# Editing a minibinder against a tRNA-binding domain

The surface this binder covers is made of short strands and the loops around them, with greasy side chains lying beside a polar, charged loop. It belongs to a tRNA-binding domain-containing protein from the Parcubacteria group, and the binder is a helical miniprotein of 94 residues.

Target sequence: MELVTIDEFRKIDLRVAKIIAAERIHGSDKLIRLELDLGDPSTSSGQDPSANSINAQAVRGSEESSGSRRSGEQSRTASSGQEKRQVVAGIGTAYTPEELVGREIAIVANLTPRTLVGVESRGMLLAASDEQGEPVILTVEKHVAPGAKIT

Starting binder: QSFYEFSYGFNSADSFLEALGLDVGLEIVKEEPGLSKEELIEKGTKLFRKRLKEEGASEKEIEAGMRYFAKLNNKPSFMDHILEENEKAVAANQ

This is the structural model for those sequences.
Amino acid sequence: MELVTIDEFRKIDLRVAKIIAAERIHGSDKLIRLELDLGDPSTSSGQDPSANSINAQAVRGSEESSGSRRSGEQSRTASSGQEKRQVVAGIGTAYTPEELVGREIAIVANLTPRTLVGVESRGMLLAASDEQGEPVILTVEKHVAPGAKIT
Amino acid sequence: QSFYEFSYGFNSADSFLEALGLDVGLEIVKEEPGLSKEELIEKGTKLFRKRLKEEGASEKEIEAGMRYFAKLNNKPSFMDHILEENEKAVAANQ
């Protein structure tokens, strides 16, 4: 068995993501296209010492707004909304798209993108295999925000 | 363990092989609309093998992949989709 160093492990960006949409890929019983919520990238464990203030310029105007229209509901301290991510996963024999929406899953977030059948996959869903070889999704025991880092 | 699972963002070798099979089948439809089902299977089989070699699959992995592709050609979900796209491609060329 070959061991890995901690530096090798740190190259892998493991995240919790929330499934916000799921649909089967036409022509396949196994493949499901997942749209994932990875949350606000400005709140992830950044190496930037000023990460919490990165988008202060983007939210300054919304603090001066007196209207009930929250044009900046997504712009409190961050200028970008939630990060969305598409992943293709071979779990369709074990899960339906309807039961997947809302689930919190574990992904590798930093894989080189791969496109097959015109669908780009920008990460990998992590699953165990049961005794029958069917996928079993990994999740968190307690709720965490989308995009939470796994260590 | 199959290198396909980790190199391509799929959680199993079968999932990768199914994605590749679709990619191959739809590529042939796009380039040669109007082939018969038998011609699609024949050309798809040759192209699928070629793609596995290009991905660096060993001879054992290629043999296993070809067995999976043969099963895939017998799945209605797969073959009916390829044939439907073939009909669309023919209509688009009219």

All structures and effects on binding described here are computed, not measured.

At the start, the binder's second helix runs past target S28, K30, L116 and V117. The loop before it meets target V88 and G90, and the fifth helix reaches target H26 and G27. Each round edits the running best, initially this design. Edited positions always belong to the binder.

## G to F at position 9, D to V at position 23

Compared with the running best, does this pair of edits improve predicted binding? No, it declines.

In the binder's loop, F9 reaches target L111, R114 and S121, where glycine made little contact. On the second helix, V23 rests against target L116 and V117 but cannot keep aspartate's hydrogen bond to the V117 backbone. That loss may outweigh the added surface, though the edits are not separated. Both are dropped.

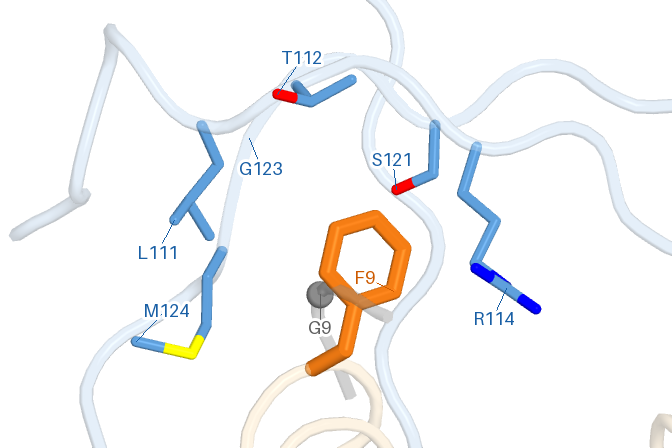
G to F at position 9 near target L111, R114 and S121, with the old side chain gray, the new one orange and target residues blue, as in all close-ups. These views use one predicted model apiece and draw its polar contacts as dashes; the text counts only contacts that most of the models share.

## Y to I at position 8, E to Q at position 18

Do these edits make a better, worse or equivalent binder? A better one, by prediction.

On the first helix, position 8 trades contact with target R114 for greasy M124. On the second, Q18 keeps glutamate's hydrogen bond to target S28 and adds bonds to the side chain and backbone of D29. A neutral amide plausibly suits this acidic neighbour better than another acid does. Binder N11 also gains a bond to the target L125 backbone. The edits share the credit, and both enter the running best.

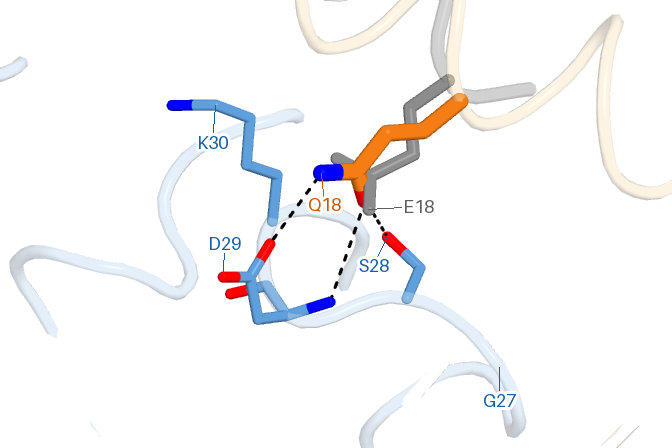
E to Q at position 18 beside target S28, D29 and K30.

## L to F at position 22

Would this variant be a stronger or a weaker candidate? Much weaker, the model suggests.

L22, on the second helix, lies against target G27 and V117. Phenylalanine keeps both and adds S28, but binder Q18 loses its bond to the target D29 backbone, and binder H81 leaves target G27. The ring may crowd the loop, so leucine stays.

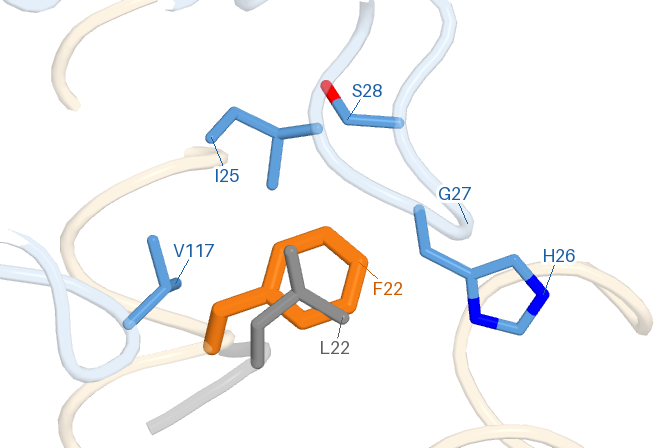
L to F at position 22 among target G27, S28 and V117.

## A to P at position 19, D to Q at position 23

Is binding expected to improve on the running best? No, it falls sharply.

Both original residues touch target L116, and D23 bonds to the V117 backbone. The variant cannot be placed reliably, so its contacts are unknown. Proline lacks the backbone hydrogen a helix needs and could distort the second helix, but the glutamine may also contribute. Neither is kept.

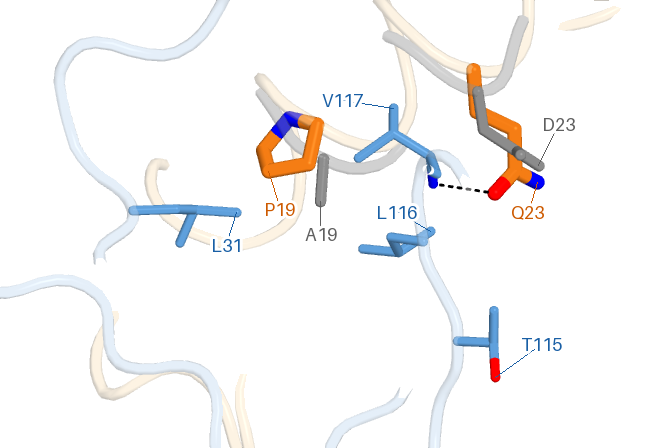
A to P at position 19 and D to Q at position 23, with target L31, L116 and V117.

## A to D at position 19

Is this binder better, worse or equivalent? It is predicted to be far worse.

Aspartate touches target L116 as alanine did, while binder F10 loses contact with target V88. Pressing a charge against leucine probably costs it water without supplying a partner. The edit is discarded.

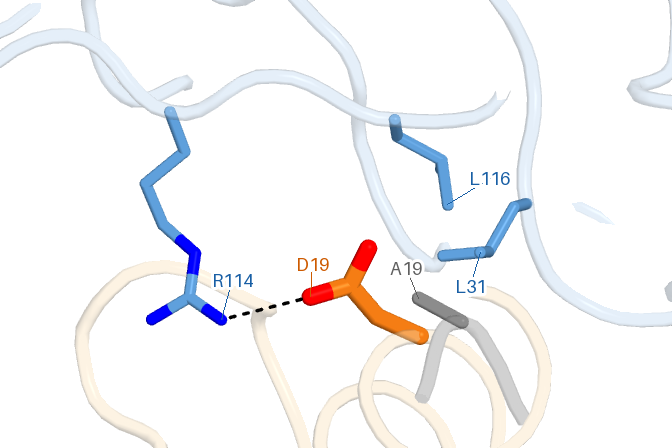
A to D at position 19 near target L31, R114 and L116.

## F to Y at position 16, H to K at position 81

Would these edits give a stronger or a weaker candidate? Weaker, in the prediction.

On the second helix, F16 only grazes target R114, whereas Y16 meets L116. On the fifth, lysine touches target H26 and G27 just as histidine did. These contacts do not explain the decline, and both edits are set aside.

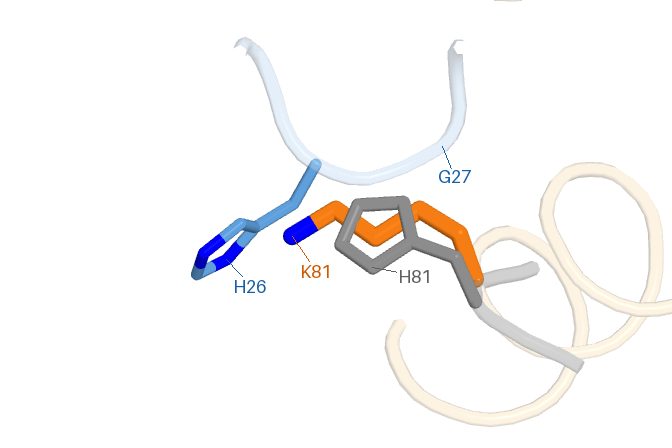
H to K at position 81 beside target H26 and G27.

## S to T at position 15

Does this edit improve computed binding over the running best? No, it declines.

S15, early in the second helix, touches target K30. Threonine adds L31 and G90, but the backbone hydrogen bond between binder F10 and target G90 disappears. The extra methyl may nudge those backbones apart, so serine stays.

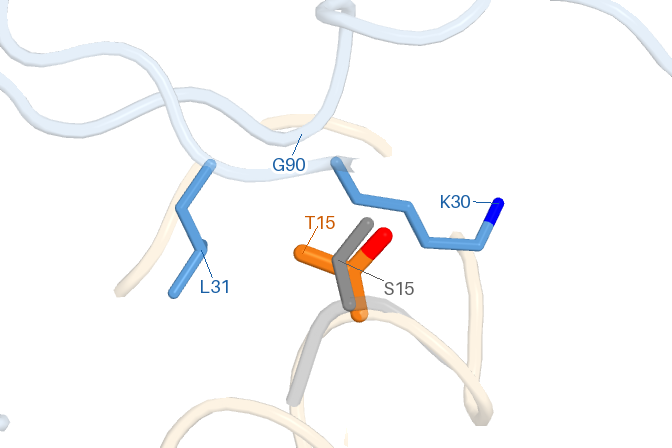
S to T at position 15 among target K30, L31 and G90.

## D to N at position 23, L to A at position 26

Is the result better, worse or equivalent? About equivalent, as modelled.

N23 preserves the contact with target L116 and the bond to the V117 backbone, adding another to the T115 backbone. Position 26, further along the helix, only brushes target V117 before or after. Hydrogen bonding may matter more than charge at position 23. The running best is unchanged.

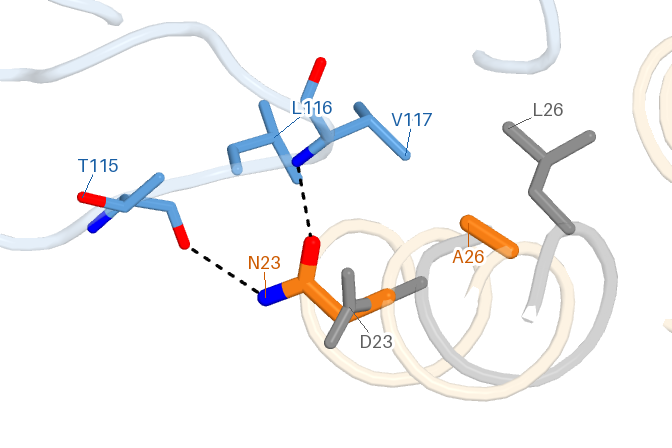
D to N at position 23 and L to A at position 26, near target T115, L116 and V117.

## Q to E at position 18, A to V at position 19

Would this pair be stronger or weaker? Much weaker, by the calculation.

V19 adds target L31 to alanine's contact with L116. E18 gives up glutamine's bonds to target D29, and binder K75 loses its salt bridge to that residue. Charge repulsion could be responsible, as could valine's poor fit in helices. Both edits are dropped.

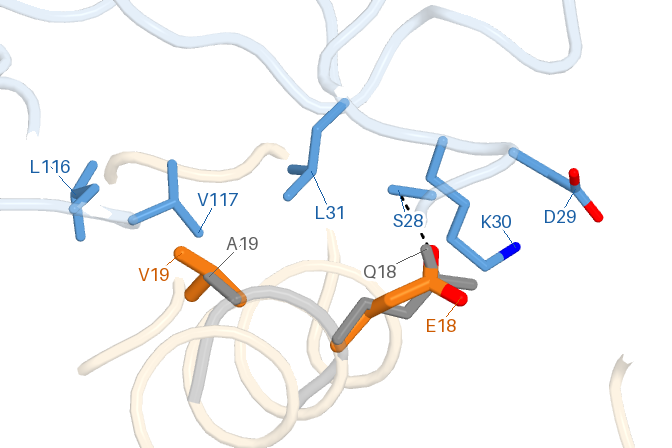
Q to E at position 18 and A to V at position 19, with target D29, K30, L31 and L116.

## L to A at position 22, S to T at position 77

Against the running best, does predicted binding improve? No, it drops steeply.

Alanine hardly reaches target V117 and leaves G27, both of which leucine covered. Position 77, on the fifth helix, only skims the target as either residue. The space vacated at 22 is the likelier cause, though it is not isolated. Neither edit is retained.

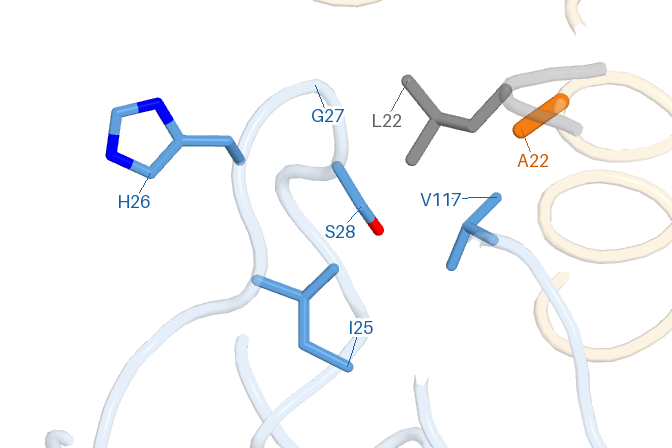
L to A at position 22 near target G27 and V117.

## L to Q at position 22, E to R at position 55

Do these edits make a better, worse or equivalent binder? A far worse one, computationally.

L22 offers target G27 and V117 a greasy surface, and E55, on the third helix, forms a salt bridge with target R114. No trustworthy arrangement emerges for the variant. One edit makes a nonpolar contact polar and the other could set two positive charges together, so either may hurt. Both are discarded.

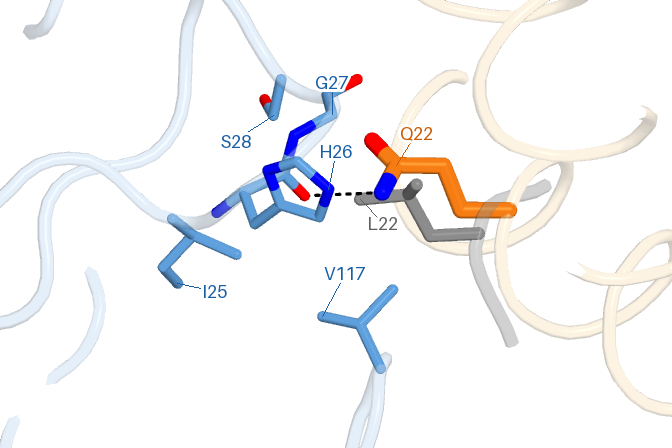
L to Q at position 22, with target H26, G27 and V117.

## G to F at position 9, F to Y at position 10

Would this variant be stronger or weaker? Neither; it is predicted to be about level.

F9 again reaches target L111, R114 and S121. Y10 keeps phenylalanine's contacts with target V88 and L116 and its backbone bond to G90, but loses R114. The loop seems to accept these rings without net benefit, and the running best stands.

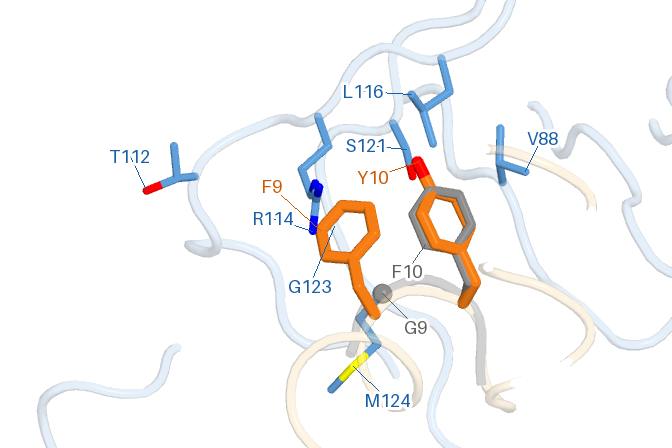
G to F at position 9 and F to Y at position 10, near target V88, R114, L116 and S121.

## L to Q at position 22 alone

Does this single edit improve modelled binding? No, it declines greatly.

Glutamine still touches target G27 and V117 and even bonds to the H26 backbone. That bond apparently cannot repay the loss of leucine's nonpolar surface. This edit alone is enough for a large fall, leaving the earlier effect of R55 unknown. Leucine stays.

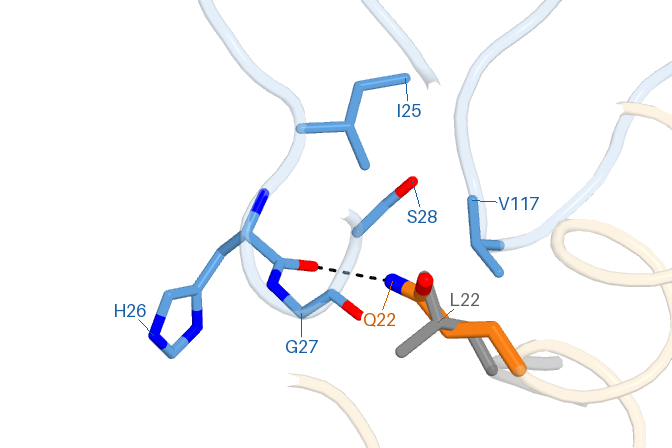
L to Q at position 22 beside target H26, G27 and V117.

## Q to N at position 18

Is this binder better, worse or equivalent? Far worse, the prediction says.

Asparagine has the same amide on a shorter arm. It holds target S28 but loses D29 and K30, and the salt bridge from binder K75 to target D29 goes too. Reach seems to matter as well as chemistry, so glutamine remains.

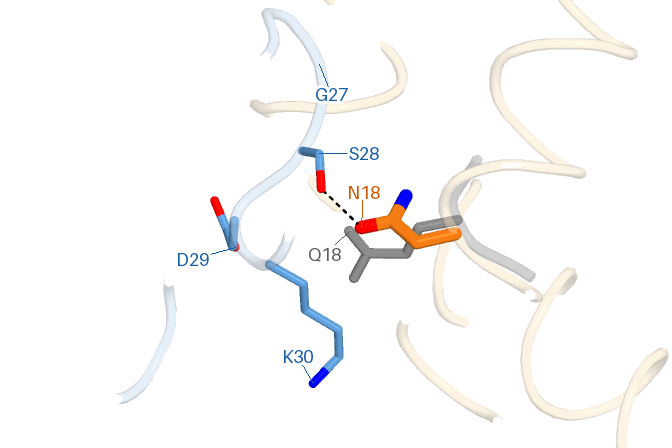
Q to N at position 18 beside target S28, D29 and K30.

## F to L at position 78

Would this edit give a stronger or a weaker candidate? Weaker, as computed.

F78, on the fifth helix, scarcely meets target G27. L78 makes a backbone hydrogen bond to it, while binder Q18 loses its bond to the target D29 backbone. The smaller side chain may shift how the helices sit. It is not kept.

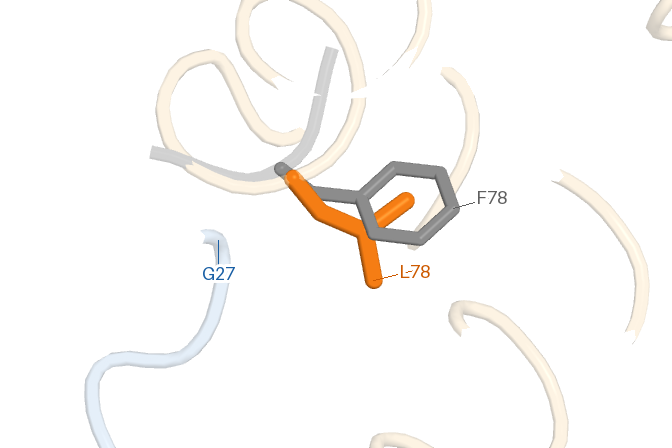
F to L at position 78 near target G27.

## A to R at position 19

Is binding predicted to improve on the running best? No, it falls a long way.

Alanine rests against target L116, but the arginine variant yields no dependable placement. As with aspartate, a charge probably suits these greasy surroundings poorly. The edit is dropped.

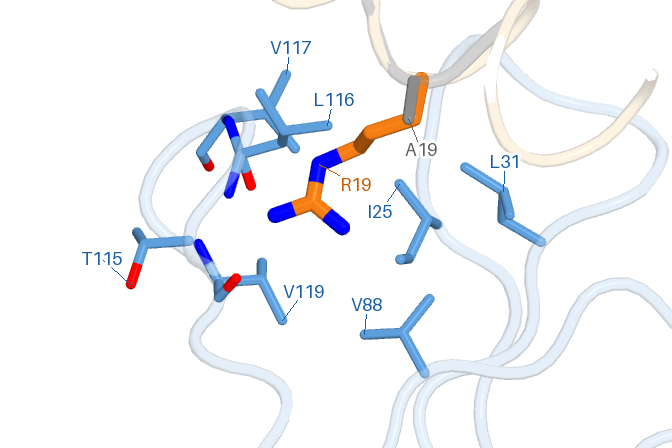
A to R at position 19, with the variant laid onto the earlier design's pose near target L31, V88, L116 and V117.

## A to F at position 19

Is this binder better, worse or equivalent? Better, according to the model.

Where alanine met only target L116, phenylalanine reaches I25, L31, V88, L116 and V117. Binder F10 gives up target L116, and binder L22 gives up V117. The ring appears to fill a hydrophobic pocket that alanine left largely empty, and it joins the running best.

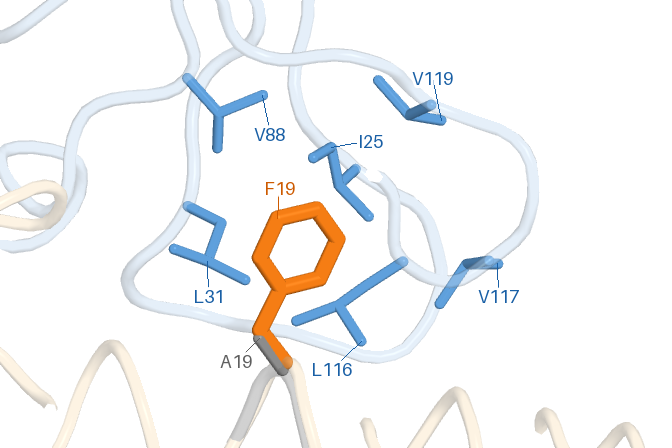
A to F at position 19 among target I25, L31, V88, L116 and V117.

## What this target wants

The best design overall carries Y to I at position 8, E to Q at position 18 and A to F at position 19. It is predicted to bind better than the start, with a confidently modelled interface.

Final binder: QSFYEFSIGFNSADSFLQFLGLDVGLEIVKEEPGLSKEELIEKGTKLFRKRLKEEGASEKEIEAGMRYFAKLNNKPSFMDHILEENEKAVAANQ

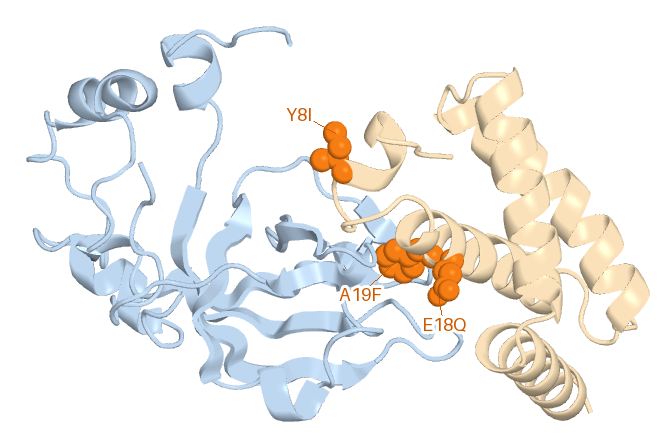
The final complex, with the target pale blue, the binder pale orange and side chains that differ from the start as orange spheres.

The predictions favor a second helix that matches both kinds of target surface. At position 19, they favor phenylalanine in the greasy pocket around target L31 and L116, and disfavor charge. At 18, they favor glutamine, neutral and long enough to bond with target S28 and D29. Leucine is preferred at 22, beside target G27, over a ring or an amide, and serine over threonine at 15. Position 23 appears to want a short hydrogen-bonding side chain for the target V117 backbone.

Around this helix, the modelled interface rests on binder I8 against target M124, binder F10 and N11 at target G90, and binder H81 at target H26 and G27. Salt bridges join binder E55 to target R114 and binder K75 to target D29. These supporting roles were not tested singly, and F78 is preferred to leucine despite its faint contact.

The predictions discourage gaining contacts at the expense of existing bonds to the target backbone at D29, G90 and V117, a trade that repeatedly accompanies weaker computed binding.